# Fitting a minibinder to a helical oxidoreductase surface

A protein surface that mixes oily side chains with charged ones poses two problems at once. A binder has to cover the nonpolar patches, and it also has to offer partners to the polar groups it cuts off from water. Here that surface belongs to a Gfo/Idh/MocA family oxidoreductase from Chloroflexota, and the binder has 73 residues.

Target sequence: MTRAAFNFMLTTPDNVRLVPEYGGGCLWDVGVYPVSFAQYIMGGPPEWVFGSQRLGETGVDVFFAGQMGYGDGRIAQISSSFSSPFYTMAEILGTEGSLLVTRPFINLDKGRVIYTPAGGQPEEIPIPDEYLYLGEVEDMHDAILNGQPNYLTLAESRNHVKTVLTLHESARTRQTIHLT

Starting binder sequence: SIMSFDEIKKELAKLNKEEAIELVREQLEEYSEENRQAAIFKLHFVLAQYFSAKGETSDEDLDEMFEVFKDFF

Computed backbone of the complex, before any changes:
């Protein structure tokens, strides 16, 4: 199982992110980073999705939460919002332990990596030097660093977009939607 | 010159699909090779937002949208 979130407080009422004609909404703006993380860890697009959203006054999503399901029973959970203080996280929950990253998408150099082995205590793992270097090339690159830009194929990019579109359709229709 | 992603979103809203694809191609060509892969990650979502806002979300629409990126992968 994986979980990932990207949230910040959007305080400017005229912000481009709130304008439907520009695309707008929190899933497109920052929710794509949790979705990209999930597809990377899971090894591809989900078999099915279910989304839930809250629309703001302009009609764009200001809160989004979703599930991404796989044929082997694995589930990824994602969320994003414009309506809470800055908070990002990503975690991997497995039978042998868990991994938590506290700033996976932005300001990675200020984040922590916490490994908790099954039956053991949490241990903070040092961020590798290559990540600290990459953290200096910030805001434009941080999702790419976490989404493995050097290995992203055209097909994987298309799959990312398809998953996001399907999550929105699921939230709008209140239905689980199968991609496969 | 290189536009910010917010500037690109605003400009795309004024454009038809063919013009929108051309703007994204022009912006990708302005990036150095070093920065282009990071730009591709954000720009494919920016272009996809545009297509979604126009109601153009079929598999054929996605194929057309991703045609612009294939020369940069």
């Amino acid at each position: 199982m994986t979980r990932a979130a990207f949230n910040f407080m959007l305080t400017t009422p005229d912000n481009v992110r709130l304008v439907p004609e520009y695309g707008g909404g929190c899933l497109w703006d920052v929710g794509v980073y949790p979705v990209s993380f999930a597809q990377y860890i899971m090894g591809g697009p989900p078999e099915w999705v279910f989304g839930s959203q809250r629309l703001g006054e302009t009609g764009v999503d200001v809160f989004f939460a979703g599930q991404m399901g796989y044929g082997d029973g694995r589930i990824a959970q994602i969320s994003s919002s414009f309506s809470s203080p800055f908070y990002t996280m990503a975690e991997i929950l497995g039978t042998e332990g868990s991994l938590l990253v506290t700033r996976p998408f932005i300001n990675l150099d200020k984040g922590r990596v916490i490994y908790t082995p099954a039956g053991g205590q949490p241990e903070e793992i040092p961020i590798p030097d290559e990540y600290l270097y990459l953290g200096e090339v910030e805001d434009m690159h941080d999702a790419i660093l976490n989404g493995q830009p050097n290995y992203l194929t055209l097909a994987e990019s298309r799959n990312h977009v398809k998953t996001v579109l399907t999550l929105h359709e699921s939230a709008r229709t209140r239905q689980t939607i199968h991609l496969t | 010159s290189i536009m910010s992603f917010d500037e690109i979103k605003k400009e795309l809203a004024k454009l038809n699909k063919e013009e929108a694809i051309e703007l994204v191609r022009e912006q990708l060509e302005e990036y150095s090779e070093e920065n282009r892969q990071a730009a591709i990650f954000k720009l494919h979502f920016v272009l996809a937002q545009y297509f979604s806002a126009k109601g153009e979300t079929s598999d054929e629409d996605l194929d057309e949208m991703f045609e612009v990126f294939k020369d940069f992968f």

All structures and binding effects here are computed, not measured. Each design makes replacements in the working design, the best binder so far, which at first is the starting sequence.

## Helix 4 and the tail

How would L62F/F66L change the binder's engagement with the target? It is predicted to weaken engagement greatly. Both positions lie on helix 4. L62 rests against target R158, K162 and L165, whereas phenylalanine keeps only L165 of these and adds V161. The smaller leucine at 66 loses target V161. Arginine and lysine have long nonpolar stems, which may suit leucine at 62 better than a rigid ring.

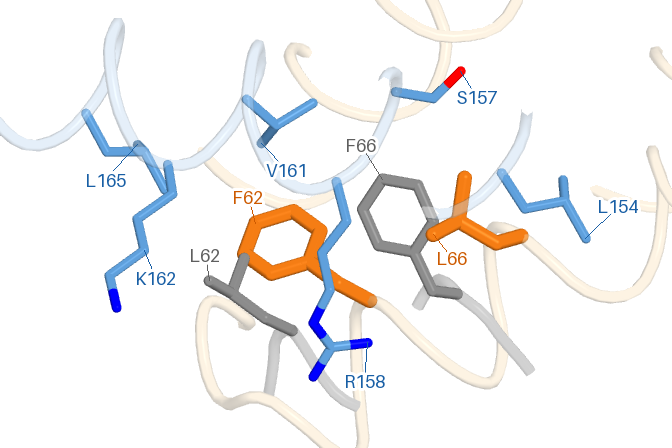
L62F/F66L beside target R158, V161, K162 and L165, with old side chains gray, new ones orange and target residues blue. Throughout, dashed lines are the polar contacts of just the one model drawn; the description keeps to bonds found in a majority of the models.

Is F66K/F73Y a stronger binder than the working design, or a weaker one? Neither; its predicted binding is about equal. Lysine at 66 gives up target S157 and V161. In the tail, tyrosine at 73 leaves target L152 but hydrogen-bonds to S157, so a gain may be offsetting a loss.

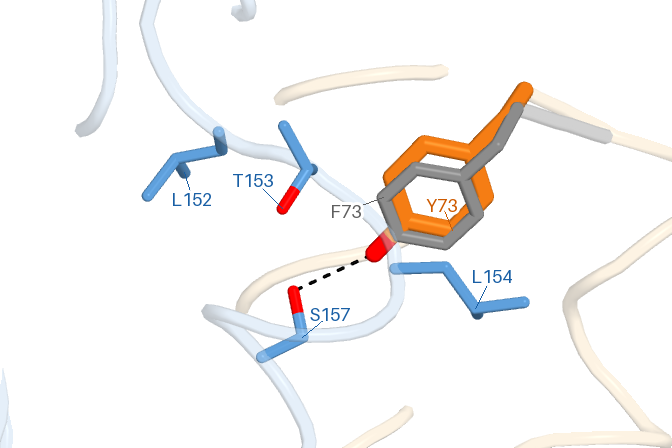
F73Y beside target L152, T153, L154 and S157.

## Helices 1 and 3 and the approach to helix 4

Would F41W/K42Y tighten or loosen the grip on the target? Neither, by prediction. On helix 3, tryptophan at 41 keeps target Y33 and L152 and exchanges S36 for V32 and N150. Tyrosine at 42 drops the lysine's hydrogen bond to the backbone of target D29 and only grazes the surface. The added aromatic bulk brings no evident benefit.

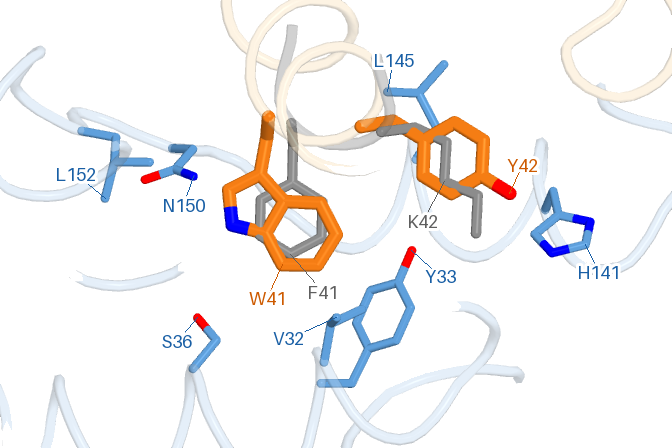
F41W/K42Y among target V32, Y33, S36, N150 and L152.

True or false: would K9Y/A38Y outperform the working design? False; it is expected to bind less well. On helix 1, replacing K9 removes a like-charge encounter with target R17, but also a salt bridge to target D29. On helix 3, A38 touches target I144, while tyrosine finds no lasting partner. Neither ring seems to repay what is lost.

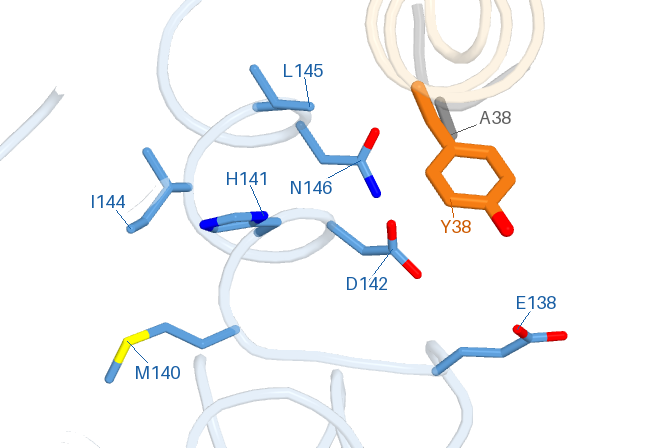
A38Y near target H141, I144 and L145.

Is K10M/D59N affinity-enhancing, affinity-reducing or neutral? It is modelled as neutral. Methionine at 10 lies against target V16 and Y22 as lysine does, suggesting that the carbon chain supplies this contact. On helix 4, asparagine at 59 keeps the backbone hydrogen bond to target R158 but loses the salt bridge to target K162.

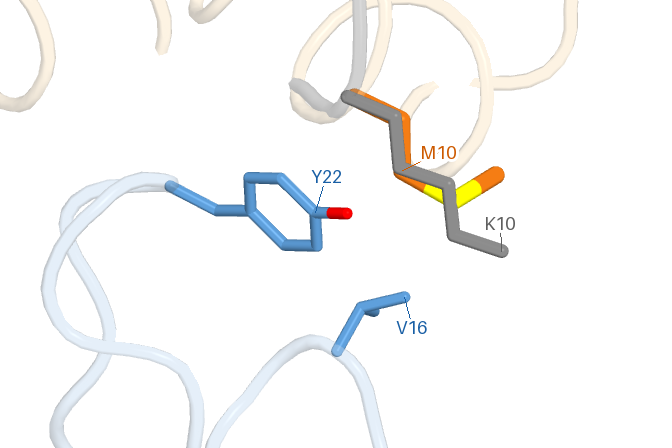
K10M beside target V16 and Y22.

What would T57I/L62M do to engagement? It weakens the predicted engagement. Loop position 57 touches target L165 with either side chain. Methionine at 62 leaves target K162 and L165, gaining V161 and a backbone hydrogen bond to R158. Binder D59 also loses its hydrogen bond to target R158 and its salt bridge to K162, so the cost may extend along helix 4.

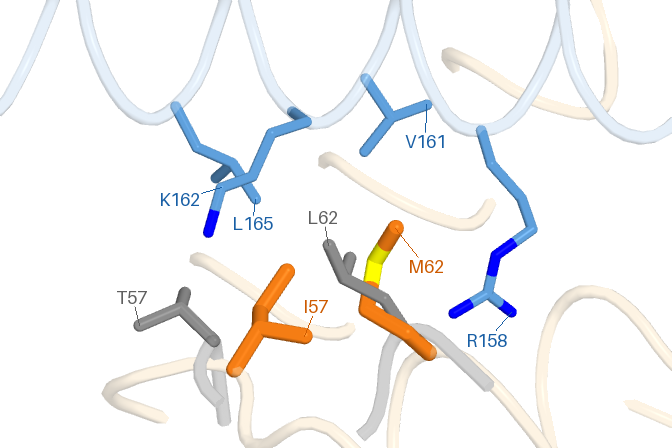
T57I/L62M beside target R158, V161, K162 and L165.

Which better describes A38H/F41M, a stronger binder or a weaker one? Neither; it is computed to bind comparably. Histidine at 38 trades contact with target I144 for a hydrogen bond to D142, and methionine at 41 shifts from target Y33 and S36 to H141 and L145. Binder K42 leaves target D29 for a salt bridge with D139. This part of helix 3 appears to accept alternative arrangements.

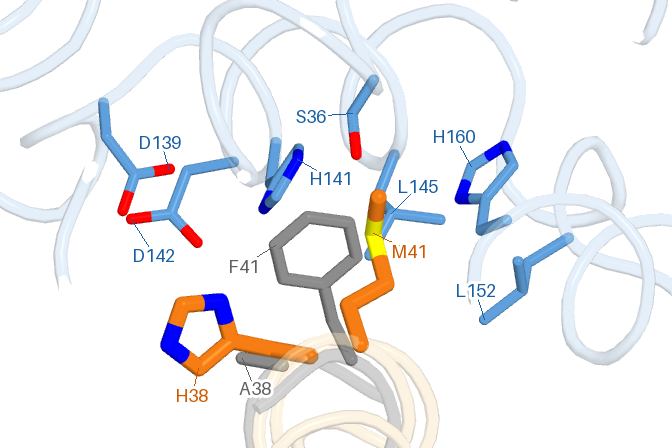
A38H/F41M among target S36, H141, D142, L145 and L152.

## The face of helix 4

Would D59Y/F66Y tighten or loosen the grip? It loosens the modelled grip sharply. Tyrosine at 59 leans on target K162 but loses the aspartate's salt bridge and backbone hydrogen bond. Tyrosine at 66 loses target S157 and V161, perhaps because its hydroxyl is awkward to bury. Contacts also shift on helices 1 and 3, and neither replacement can be blamed alone.

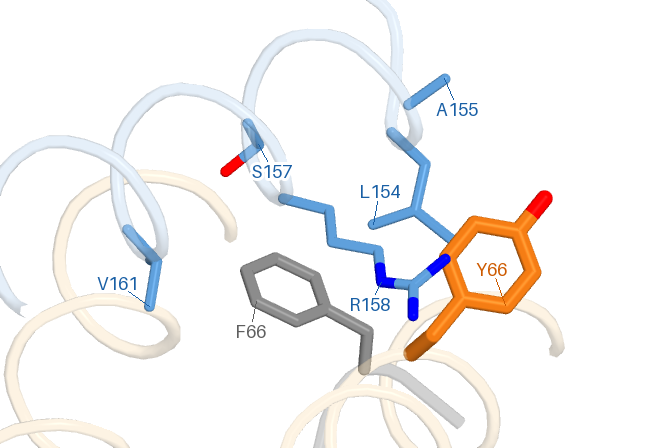
F66Y beside target L154, S157, R158 and V161.

Is it true that N35K/L62F would outperform the working design? No; its predicted binding is weaker. Position 35 on helix 3 goes from no stable contact to brushing target L145 and N146. Phenylalanine at 62 again abandons target R158 and K162, and binder T57 loses target L165. The repeated pattern casts suspicion on L62F.

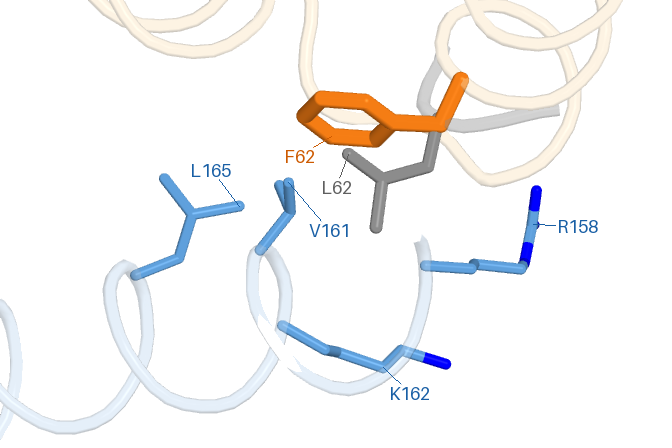
L62F beside target R158, V161, K162 and L165.

Does K10Q/L62I count as affinity-enhancing, affinity-reducing or neutral? It is predicted to reduce affinity. Glutamine at 10 keeps target Y22 but loses V16, while isoleucine at 62 loses target K162. Isoleucine matches leucine in size but branches nearer the backbone, so shape may matter here as well as oiliness.

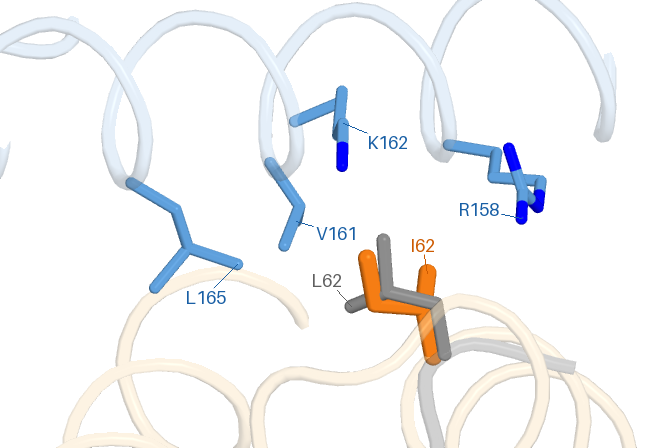
L62I beside target R158, V161, K162 and L165.

## Polar contacts around helices 3 and 4

How would K42E/F73Y change engagement? It is predicted to strengthen it, and this becomes the working design. Glutamate at 42 hydrogen-bonds to target Y33, in place of the lysine's bond to the D29 backbone. Tyrosine at 73 again bonds to target S157, which phenylalanine's ring has no hydroxyl to do. Binder Q49 also gains a bond to the backbone of target G24. These bonds plausibly help together, though neither replacement is tested alone.

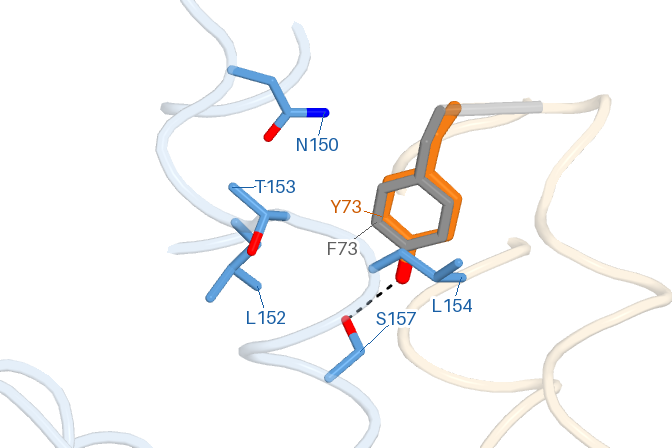
F73Y near target L152, T153, L154 and S157.

Does E42Y/F69L make a stronger binder than this new working design, or a weaker one? A weaker one, by prediction. Tyrosine at 42 settles against target I144 and forfeits the bond to Y33, while binder Q49 loses its bond to target G24. Position 69 on helix 4 gives up only a faint touch on target L154, so the lost hydrogen bonds seem the likelier cause.

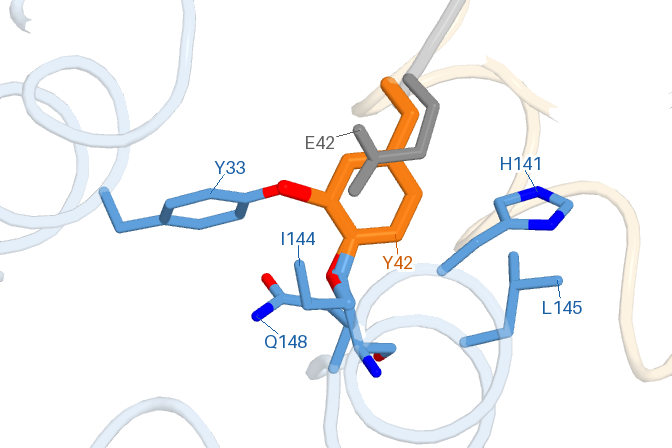
E42Y among target Y33, H141, I144 and L145.

Would A38R/D59K tighten or loosen the hold? It is expected to loosen it. Arginine at 38 just reaches target D139, where alanine has no stable partner. D59 has salt bridges to target R158 and K162, and lysine replaces them with a positive charge near R158. Repulsion may also explain why binder L62 slips off both target residues.

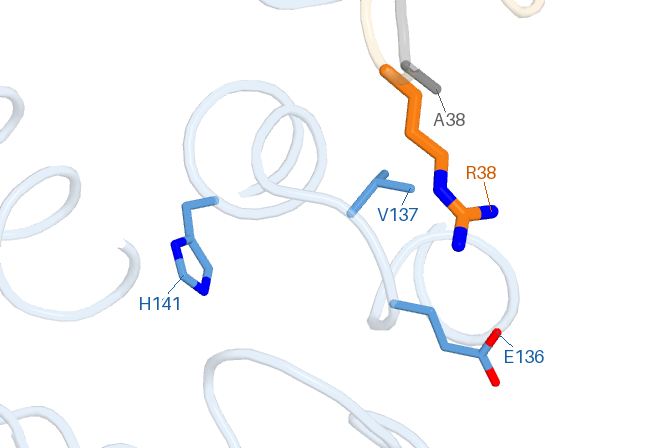
A38R near target E136, V137 and H141.

True or false: would E42K/A48G bind better than the working design? False; the two are predicted roughly to tie. The restored lysine returns from target Y33 to the D29 backbone. Glycine at 48 on helix 3 lacks the methyl group that meets target W28 and V161, but binder H44 gains a hydrogen bond to target H160 and binder M65 reaches target V161. The tie suggests that glutamate at 42 is not essential.

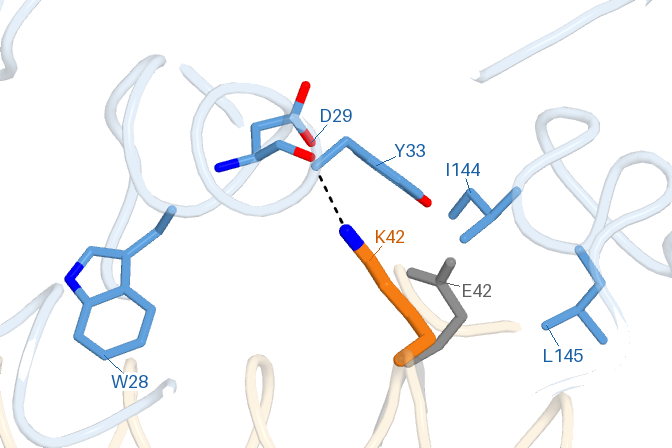
E42K near target W28, D29 and Y33.

## Nonpolar contacts of helices 3 and 4

Should L62Y/K70A be classed as affinity-enhancing, affinity-reducing or neutral? It strongly reduces computed affinity. Position 70 on helix 4 only skims target L154 before and after. Tyrosine at 62, like phenylalanine, leaves target R158 and K162 for V161. Binder D59 loses its bonds to target R158, and binder S52 loses target W28. A ring at 62 again looks disruptive.

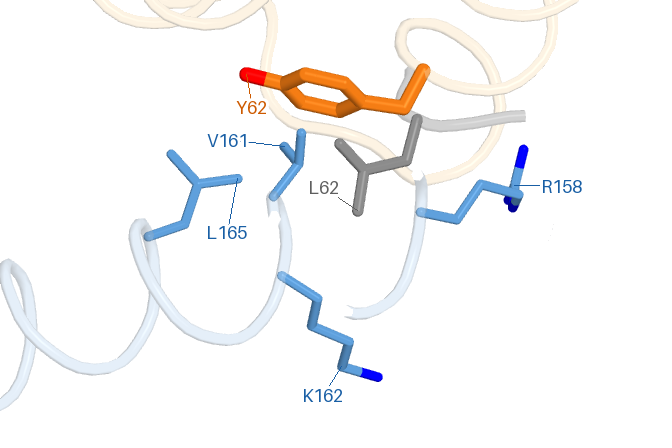
L62Y beside target R158, V161, K162 and L165.

How would H44M/S52L alter engagement? It strengthens modelled engagement, and both helix 3 replacements join the working design. Methionine at 44 keeps the histidine's contact with target S157 and adds V161. Serine at 52 meets only target W28, whereas leucine also reaches L165 and H168, and binder F45 gains target V164. Broader nonpolar coverage probably outweighs the losses, which include the salt bridge from binder K9 to target D29.

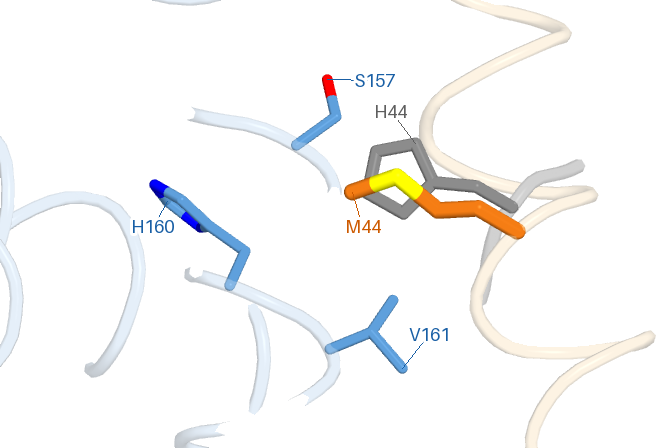
H44M beside target S157, H160 and V161.

Which describes N35Y/F66L, stronger or weaker than the working design? Neither; predicted binding is much the same, so the replacements are not kept. Position 35 still has no lasting partner. Leucine at 66 retains target R158 but loses L154, S157 and V161. Gains elsewhere may compensate: binder K9 regains target D29, binder M44 meets target H160, and binder L62 meets target V161.

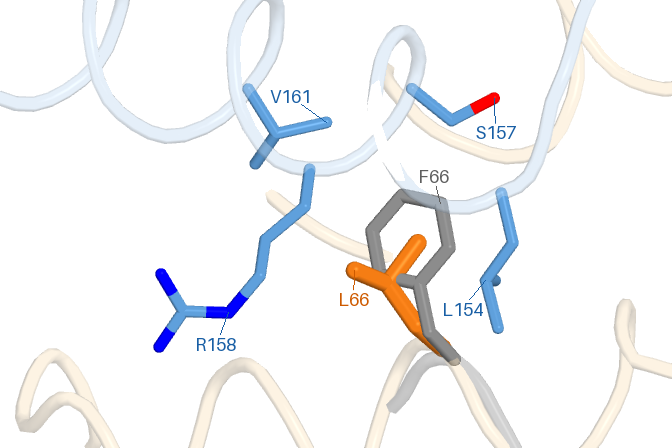
F66L beside target L154, S157, R158 and V161.

## The whole interface

The best design overall carries K42E/H44M/S52L/F73Y. It is predicted to bind better than the starting sequence, and its interface is modelled with confidence.

Final binder sequence: SIMSFDEIKKELAKLNKEEAIELVREQLEEYSEENRQAAIFELMFVLAQYFLAKGETSDEDLDEMFEVFKDFY

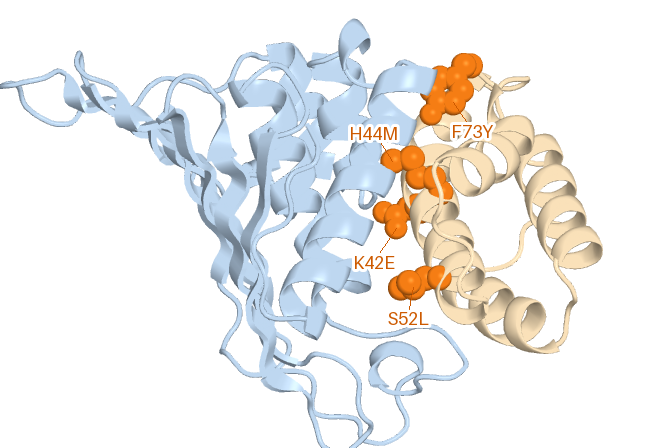
The final complex, with the target pale blue, the binder pale orange and the side chains of K42E/H44M/S52L/F73Y as orange spheres.

The predictions favor a nonpolar face on helix 3. Binder F41 and F45 cover the region around target W28, V32 and Y33, while M44 and L52, tested as a pair, extend the coverage across target V161, L165 and H168. Hydrogen-bonding side chains at 42 and 73 are also favored as a pair, although lysine can serve at 42. On helix 1, a long carbon chain at 10 suits target V16 and Y22.

On helix 4, the predictions favor leucine at 62 and aspartate at 59 against target R158 and K162, with asparagine tolerated at 59. Phenylalanine at 66 makes the broadest contact, though some designs with leucine or lysine there tie. The choices to avoid are lysine or tyrosine at 59 and, above all, a ring at 62. Every design that replaces L62 is predicted to bind less well, though each also carries a second replacement.